# Binder design against RaiA: a trial-by-trial reading of one interface

The target is the ribosome-associated translation inhibitor RaiA from a Parcubacteria group bacterium; the chain shown may be one domain of it. The binder is a 63-residue miniprotein.

Target sequence: MRLGNIKATNIELTPAIREYVEEKLAYLDELLPSDPSIMADVEVGKTTHHHQKGDVMRCEVNLQVPGALLRVEKTEKDLYKAIDKVKDHLARQIKDWRGRQIGKHRGPRPGKE

Starting binder sequence: DEEEEDEEFDRERERHFRRVLAREMARGFTLATYRRLVREERQAGARSFRLFMRLLRRRLRRQ

In silico complex, binder last:
Amino acid sequence: MRLGNIKATNIELTPAIREYVEEKLAYLDELLPSDPSIMADVEVGKTTHHHQKGDVMRCEVNLQVPGALLRVEKTEKDLYKAIDKVKDHLARQIKDWRGRQIGKHRGPRPGKE
Amino acid sequence: DEEEEDEEFDRERERHFRRVLAREMARGFTLATYRRLVREERQAGARSFRLFMRLLRRRLRRQ
């Protein structure tokens, strides 16, 4: 998986935030095939839609895979929690996508890569 | 993703913050470092900020 861009909106993209995102993407990369076309674009930050006095922290990932765009967006009161939830939900979407791919390709090696 | 998932996420955030703090300590921890980390982590949300500050205080104390 290639990281296309990490965009920050209404928040400073600190090394701690960037590294946490990258660690979650590395986890997801373990679930993906080796394919140079797989790319992730990430957005983190504060939404402009405030509820009480607290800001709403948002994380969105758009993961381009063969035949699909896997998109997850989460909003939480805490950015690190939003990132965690995006990782968990995107992992489930990857599993579903791979299940569809396996159904199209018989066996553990559906031909040479 | 309810309350049961919060414990797993807390563990992952804690591991991450411990790594961040270990790196900052190894680079020479100054008052400027302290002020920068507080400013940076306060923006991301109160829950993670409280966790970060707990870990930071523990490292700065004689424990």

The site on the target combines two helical stretches with the loops beside them. One stretch supplies Pro15, Ala16, Ile17, Glu19, Tyr20, Glu23 and Lys24, and the other Leu79, Tyr80, Lys81, Asp84, Lys85 and Asp88. Loop residues Ile11, Glu12, Thr14, Lys77 and Asp78 lie alongside, with Lys46 and Met57 coming from strands. The surface is therefore mixed: a small greasy area around target Ala16, Tyr20 and Tyr80, ringed by charges of both signs.

The starting binder meets it with three helices. Helix 1 carries many charged residues plus Phe9, His16 and Phe17; helix 2 contributes Arg39 to Ala44; helix 3 contributes Ser48. Structures and changes in binding are all computed here; nothing has been measured. In each trial, the parent is the best design so far.

## 1. p.His16Phe

This trial replaces binder His16, in the middle of helix 1, with phenylalanine. The modelled interface improves, and the substitution is carried forward. In the parent, His16 lies against target Ala16, Glu19 and Tyr20, and its side chain hydrogen-bonds to the backbone of Ala16. Phe16 keeps the same three neighbors but gives up that hydrogen bond. A likely reason for the gain is that a larger, greasier ring suits Ala16 and Tyr20 better than a polar one.

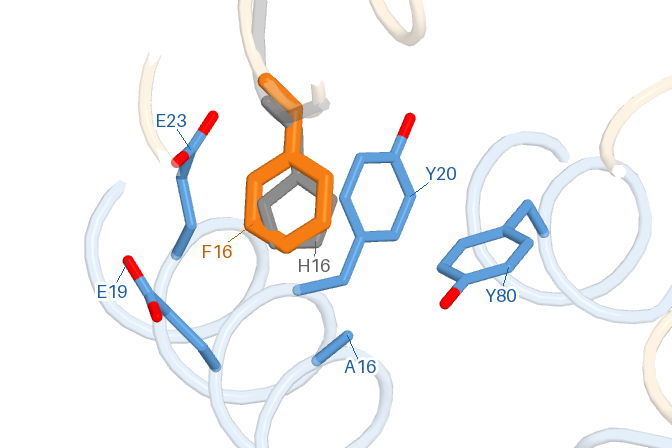
Close-up of p.His16Phe with target residues Ala16, Glu19, Tyr20, Glu23 and Tyr80 (old side chain gray, new one orange, target blue). Each close-up shows one of several predicted models, with close polar atoms joined by dashes; the description keeps to bonds found in a majority of the models.

## 2. p.Phe9His

Here binder Phe9, nearer the start of helix 1, becomes histidine. Predicted binding is stronger than the parent's, so His9 joins the parent. Phe9 rests against target Lys81, Asp84 and Lys85, all of them charged. His9 touches only Asp84 but adds a hydrogen bond to Asp88. A polar ring that can bond to an acid probably fits this charged patch better than a purely greasy one, even with fewer neighbors.

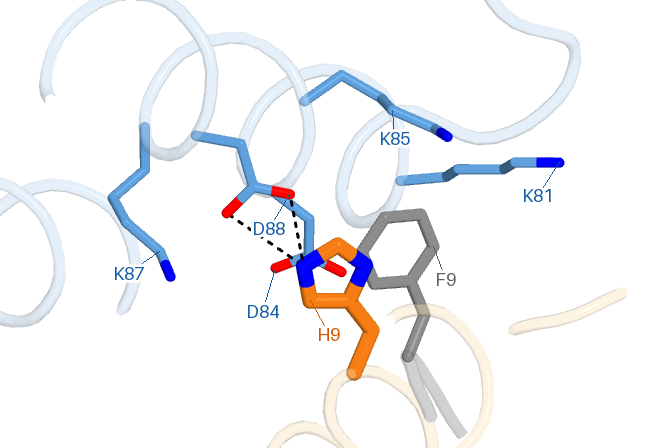
Close-up of p.Phe9His with target residues Lys81, Asp84, Lys85, Lys87 and Asp88.

## 3. p.Ser48Gly

Ser48, on helix 3, is cut back to glycine. The substitution is predicted to be highly damaging, and the parent keeps its serine. Ser48 hydrogen-bonds to target Asp78 through both its backbone and its side chain, and it also lies against Tyr80. Gly48 holds none of these contacts in the model. Elsewhere, binder Glu41 loses its hydrogen bond to Tyr80, while Gln43 gains a contact with Ile11. Glycine has no hydroxyl to offer Asp78 and makes a helix more flexible, and either could contribute to the loss.

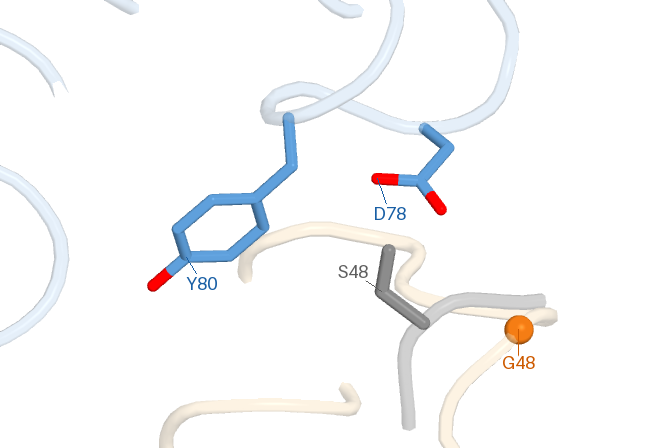
Close-up of p.Ser48Gly with target residues Asp78 and Tyr80.

## 4. p.Glu2Asp, p.Glu40Gln and p.Ala44Val

Three substitutions arrive together: one at the start of helix 1 and two on helix 2. As a set they are predicted to be tolerated, with no clear change, and the parent stays as it is. Glu2 forms a salt bridge with target Lys85, which the shorter Asp2 all but loses. Glu40 sits beside target Thr14 with its charge close to the like charge of Glu12; Gln40 keeps Thr14 and hydrogen-bonds to Glu12 instead. Val44 retains Ala44's backbone pairing with Leu79 and its contact with Tyr80, and adds side-chain contact with Ile17 and Leu79. The helix 2 contacts look better and the Glu2 contact worse, so the changes may offset one another, though the trial cannot show this.

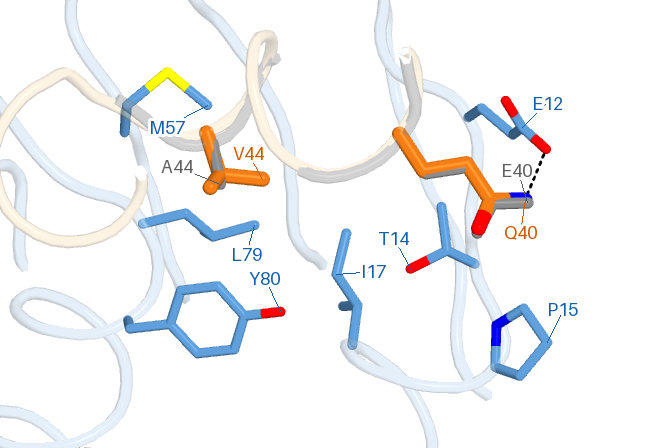
Close-up of p.Ala44Val and p.Glu40Gln with target residues Glu12, Thr14, Pro15, Ile17, Met57, Leu79 and Tyr80.

## 5. p.Glu40Gln, p.Glu41Phe and p.Ala44Val

The same two helix 2 substitutions return, now with phenylalanine at position 41 and Glu2 left alone. The modelled interface improves, and all three are carried forward. Gln40 and Val44 make much the same contacts as in trial 4. Glu41 has a hydrogen bond to target Tyr80; Phe41 trades it for contact with both Ala16 and Tyr80, and binder Phe16 now reaches Tyr80 too. In exchange, Arg13 loses Tyr20 and Ser48 loses its contact with Tyr80. An aromatic side chain plausibly suits this greasy area, but trial 4 also differs at position 2, so the gain cannot be pinned on Phe41 alone.

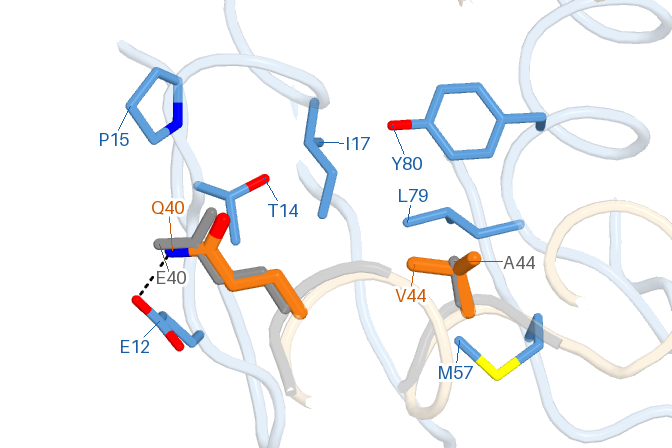
Close-up of p.Ala44Val and p.Glu40Gln with target residues Glu12, Thr14, Pro15, Ile17, Met57, Leu79 and Tyr80.

## 6. p.Met25Phe

Met25, toward the end of helix 1, becomes phenylalanine. The substitution is predicted to be harmless, neither helping nor hurting, and is not adopted. Neither side chain has a lasting contact with the target, so extra bulk here has nothing on RaiA to press against.

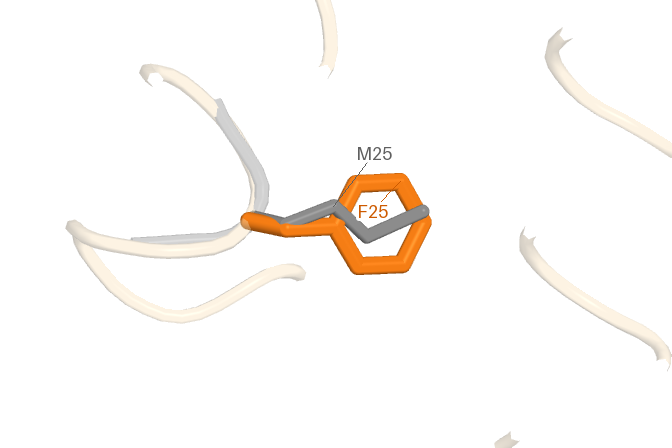
Close-up of p.Met25Phe, where no target residue is close enough to be drawn.

## 7. p.Glu2Asp, p.Val38Ile and p.Arg47Pro

This trial combines substitutions on all three helices. Predicted binding is about level with the parent's, which remains in place. Positions 2 and 38 make no lasting contact with the target before or after the change. Arg47 only grazes target Asp78, whereas Pro47 sits against it. Binder Arg13 regains Tyr20, while Phe41 loses Tyr80. These small exchanges are consistent with a flat result, but they do not reveal what each substitution does alone.

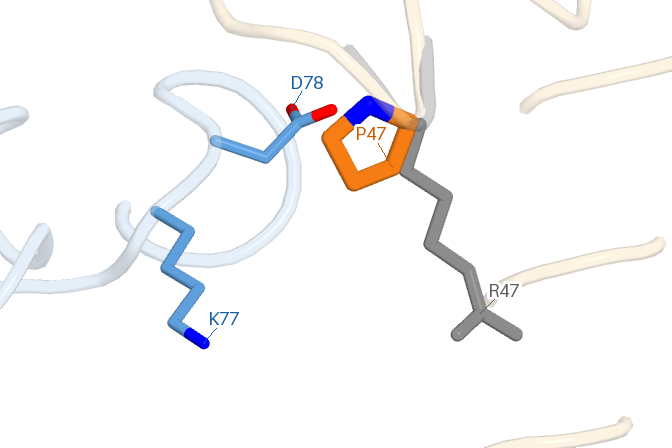
Close-up of p.Arg47Pro with target residues Lys77 and Asp78.

## 8. p.Gln40Asn, p.Phe41Asn and p.Val44Ile

Three helix 2 positions change at once. The combination is predicted to impair binding severely, and the parent is retained. Asn40 still touches target Thr14 but loses the hydrogen bond to Glu12. Asn41 has no contact with Ala16 and little with Tyr80. Ile44 keeps every contact Val44 had. Binder Arg39 also loses its salt bridge with target Glu12, and Gln43 its contact with the same residue. Small, polar Asn41 is a poor match for a greasy area, which may explain part of the drop; the shares of the three substitutions remain unresolved.

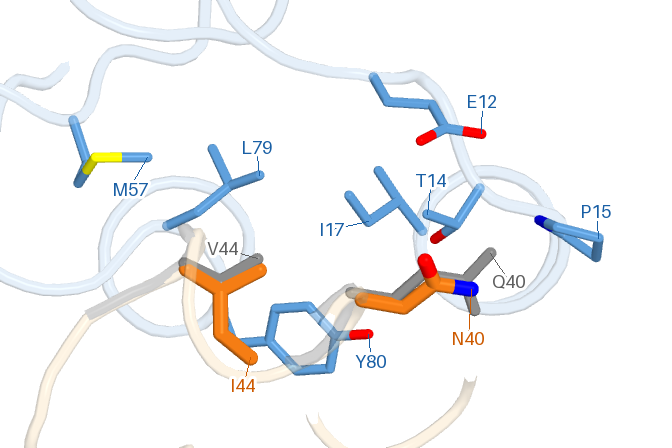
Close-up of p.Val44Ile and p.Gln40Asn with target residues Glu12, Thr14, Pro15, Ile17, Met57, Leu79 and Tyr80.

## 9. p.Glu12Asp, p.Gln40Met and p.Phe41Leu

One acid on helix 1 is shortened, and two helix 2 residues become aliphatic. The modelled interface deteriorates sharply, and the parent is unchanged. Asp12 keeps the salt bridge with target Lys24. Met40 stays by Thr14 but cannot replace glutamine's hydrogen bond to Glu12. Leu41 loses Ala16 and most of Tyr80, and binder Phe16 also loses Tyr80 and Glu23. New salt bridges from Glu5, Asp6 and Arg19 to the target do not make up for this. Leucine is greasy but smaller than phenylalanine, so lost reach at position 41 is one possible cause among three.

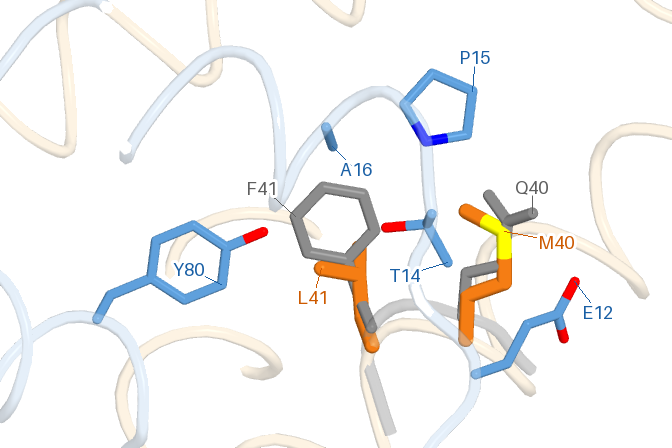
Close-up of p.Gln40Met and p.Phe41Leu with target residues Glu12, Thr14, Pro15, Ala16 and Tyr80.

## 10. p.Phe17His

Phe17, next to Phe16 on helix 1, becomes histidine. The substitution is predicted to be harmful, and Phe17 stays. Both side chains lie against target Tyr80, so the contact itself survives. Around it, Phe16 loses Glu23, Phe41 loses Ala16 and Val44 loses Tyr80, although Arg13, Arg19 and Ser48 each gain a contact. The more polar ring is probably less at home against Tyr80's face of the interface than phenylalanine.

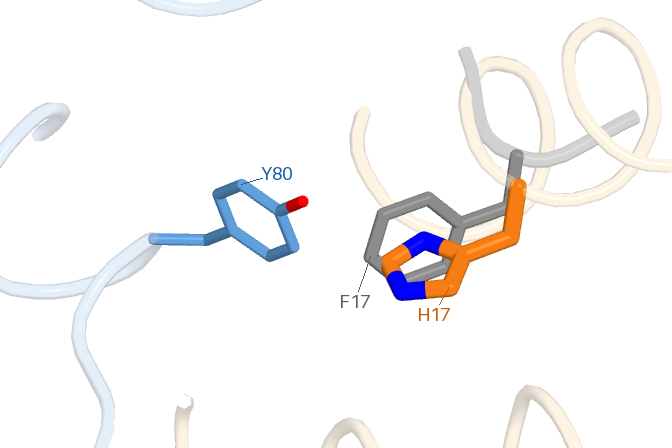
Close-up of p.Phe17His with target residue Tyr80.

## 11. p.Glu2Asp

The position 2 substitution is now tried alone. It is predicted to be tolerated, with binding essentially unchanged, and the parent keeps Glu2. In this parent neither acid has a lasting contact with the target. The charge is the same and only the length differs, so a flat result is unsurprising.

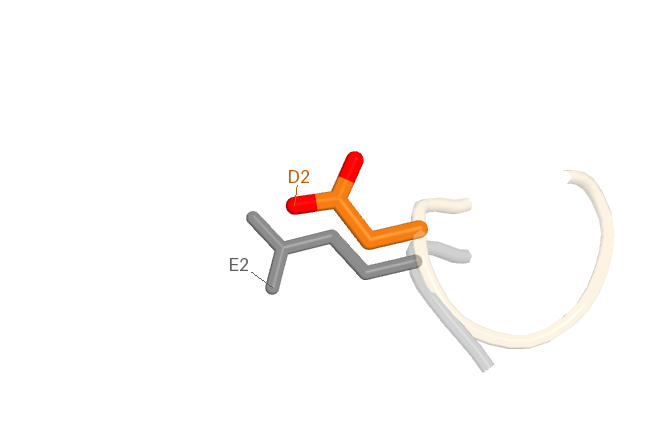
Close-up of p.Glu2Asp, where no target residue is close enough to be drawn.

## 12. p.Arg57Glu

Arg57, far along helix 3, switches from positive to negative charge. Even so, the substitution is predicted to be harmless, and it is not carried forward. Neither residue has a lasting contact with RaiA, which probably explains why a full charge reversal matters so little.

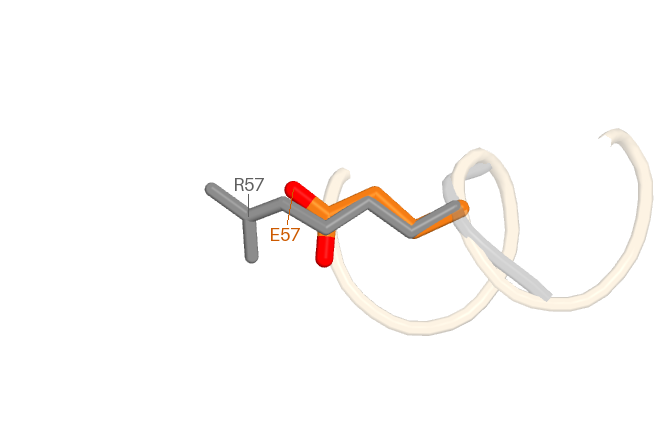
Close-up of p.Arg57Glu, where no target residue is close enough to be drawn.

## 13. p.Phe16Tyr, p.Phe41Met and p.Val44Met

Three residues facing the greasy area change together. The set is predicted to be strongly damaging, and the parent stands. In the parent, Phe16 touches target Ala16, Glu19, Tyr20, Glu23 and Tyr80; Phe41 touches Ala16 and Tyr80; and Val44 meets Ile17, Leu79 and Tyr80. With all three replaced, the model no longer places the binder reliably, so the new contacts cannot be read. The trial warns against disturbing this cluster all at once, but does not say which substitution is to blame.

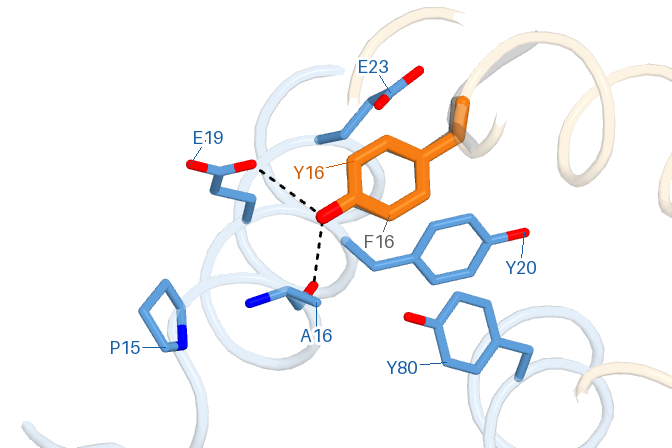
Close-up of p.Phe16Tyr with target residues Pro15, Ala16, Glu19, Tyr20, Glu23 and Tyr80.

## 14. p.Arg23Lys

Arg23, on helix 1, becomes lysine. Predicted binding holds steady, and the parent keeps arginine. Both residues form a salt bridge with target Glu19, so a positive charge appears to be what counts here, whichever residue carries it.

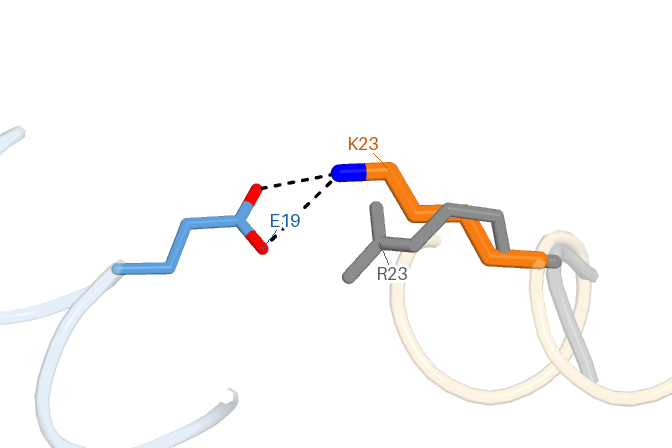
Close-up of p.Arg23Lys with target residue Glu19.

## 15. p.Arg39Lys

The same exchange is made on helix 2, at position 39. It too is predicted to be tolerated, with no real change, and the parent remains. This time the contact does not survive: Arg39 has a salt bridge with target Glu12, while Lys39 has no lasting contact. That bridge seems to add little to the prediction by itself, perhaps because it is exposed to water.

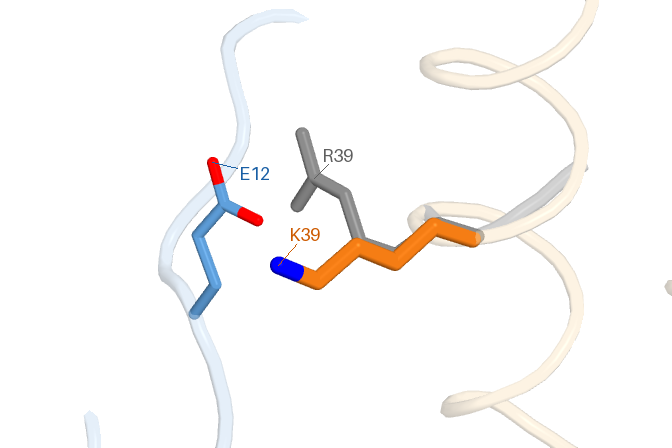
Close-up of p.Arg39Lys with target residue Glu12.

## 16. p.Phe16Leu

Phe16 becomes leucine, a smaller greasy side chain without a ring. The substitution is predicted to be neutral, and the parent keeps Phe16. Leu16 still touches target Ala16, Tyr20 and Tyr80 but gives up Glu19 and Glu23. Binder Val20 gains Ala16 and Arg19 gains a salt bridge with Glu19, while Phe41 loses Tyr80. Greasy character, rather than an aromatic ring, may be what this position needs most.

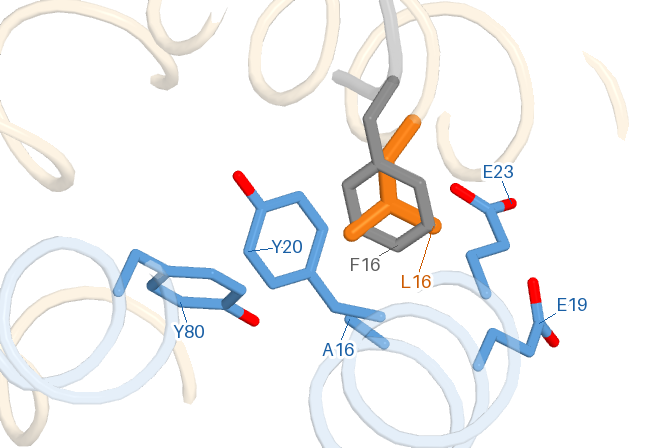
Close-up of p.Phe16Leu with target residues Ala16, Glu19, Tyr20, Glu23 and Tyr80.

## The best design

The overall best is the parent set in trial 5. It differs from the start by p.Phe9His, p.His16Phe, p.Glu40Gln, p.Glu41Phe and p.Ala44Val, and its predicted binding is far stronger than that of the starting design.

Final binder sequence: DEEEEDEEHDRERERFFRRVLAREMARGFTLATYRRLVRQFRQVGARSFRLFMRLLRRRLRRQ

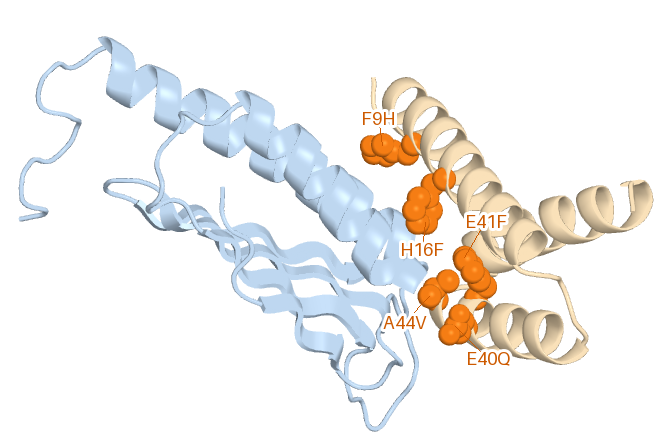
The whole final complex, with the target in pale blue, the binder in pale orange and the side chains that differ from the start as orange spheres.

## What this target wants from a binder

The predictions favor a greasy center with polar, well-matched edges. At the center, binder positions 16, 17 and 41 face target Ala16, Tyr20 and Tyr80. Position 16 favors a greasy side chain: phenylalanine beats histidine, and leucine does about as well. Position 17 favors phenylalanine over histidine. Position 41 appears to favor phenylalanine, since sets containing asparagine, leucine or methionine there all fare much worse, but each set also changes other residues. Valine at 44 fits beside Ile17, Leu79 and Tyr80, though its own contribution is never isolated.

At the edges, the side chain should answer the charge or polarity it meets. Histidine at 9 suits the patch around Asp84 and Asp88. Serine at 48, bonded to Asp78, is the clearest single requirement, as its loss alone is predicted to be very costly. Glutamine at 40 can bond to Glu12 without adding a like charge, but it too is tested only in combination. A positive charge at 23 pairs with Glu19, and arginine or lysine serves equally well. At 39 the same swap is harmless even though the salt bridge disappears.

The predictions advise against glycine at 48, polar residues in the greasy center, and changing several central residues together. Positions 2, 25 and 57 have little influence in the latest parent, so they offer freedom to adjust other properties but little prospect of stronger predicted binding.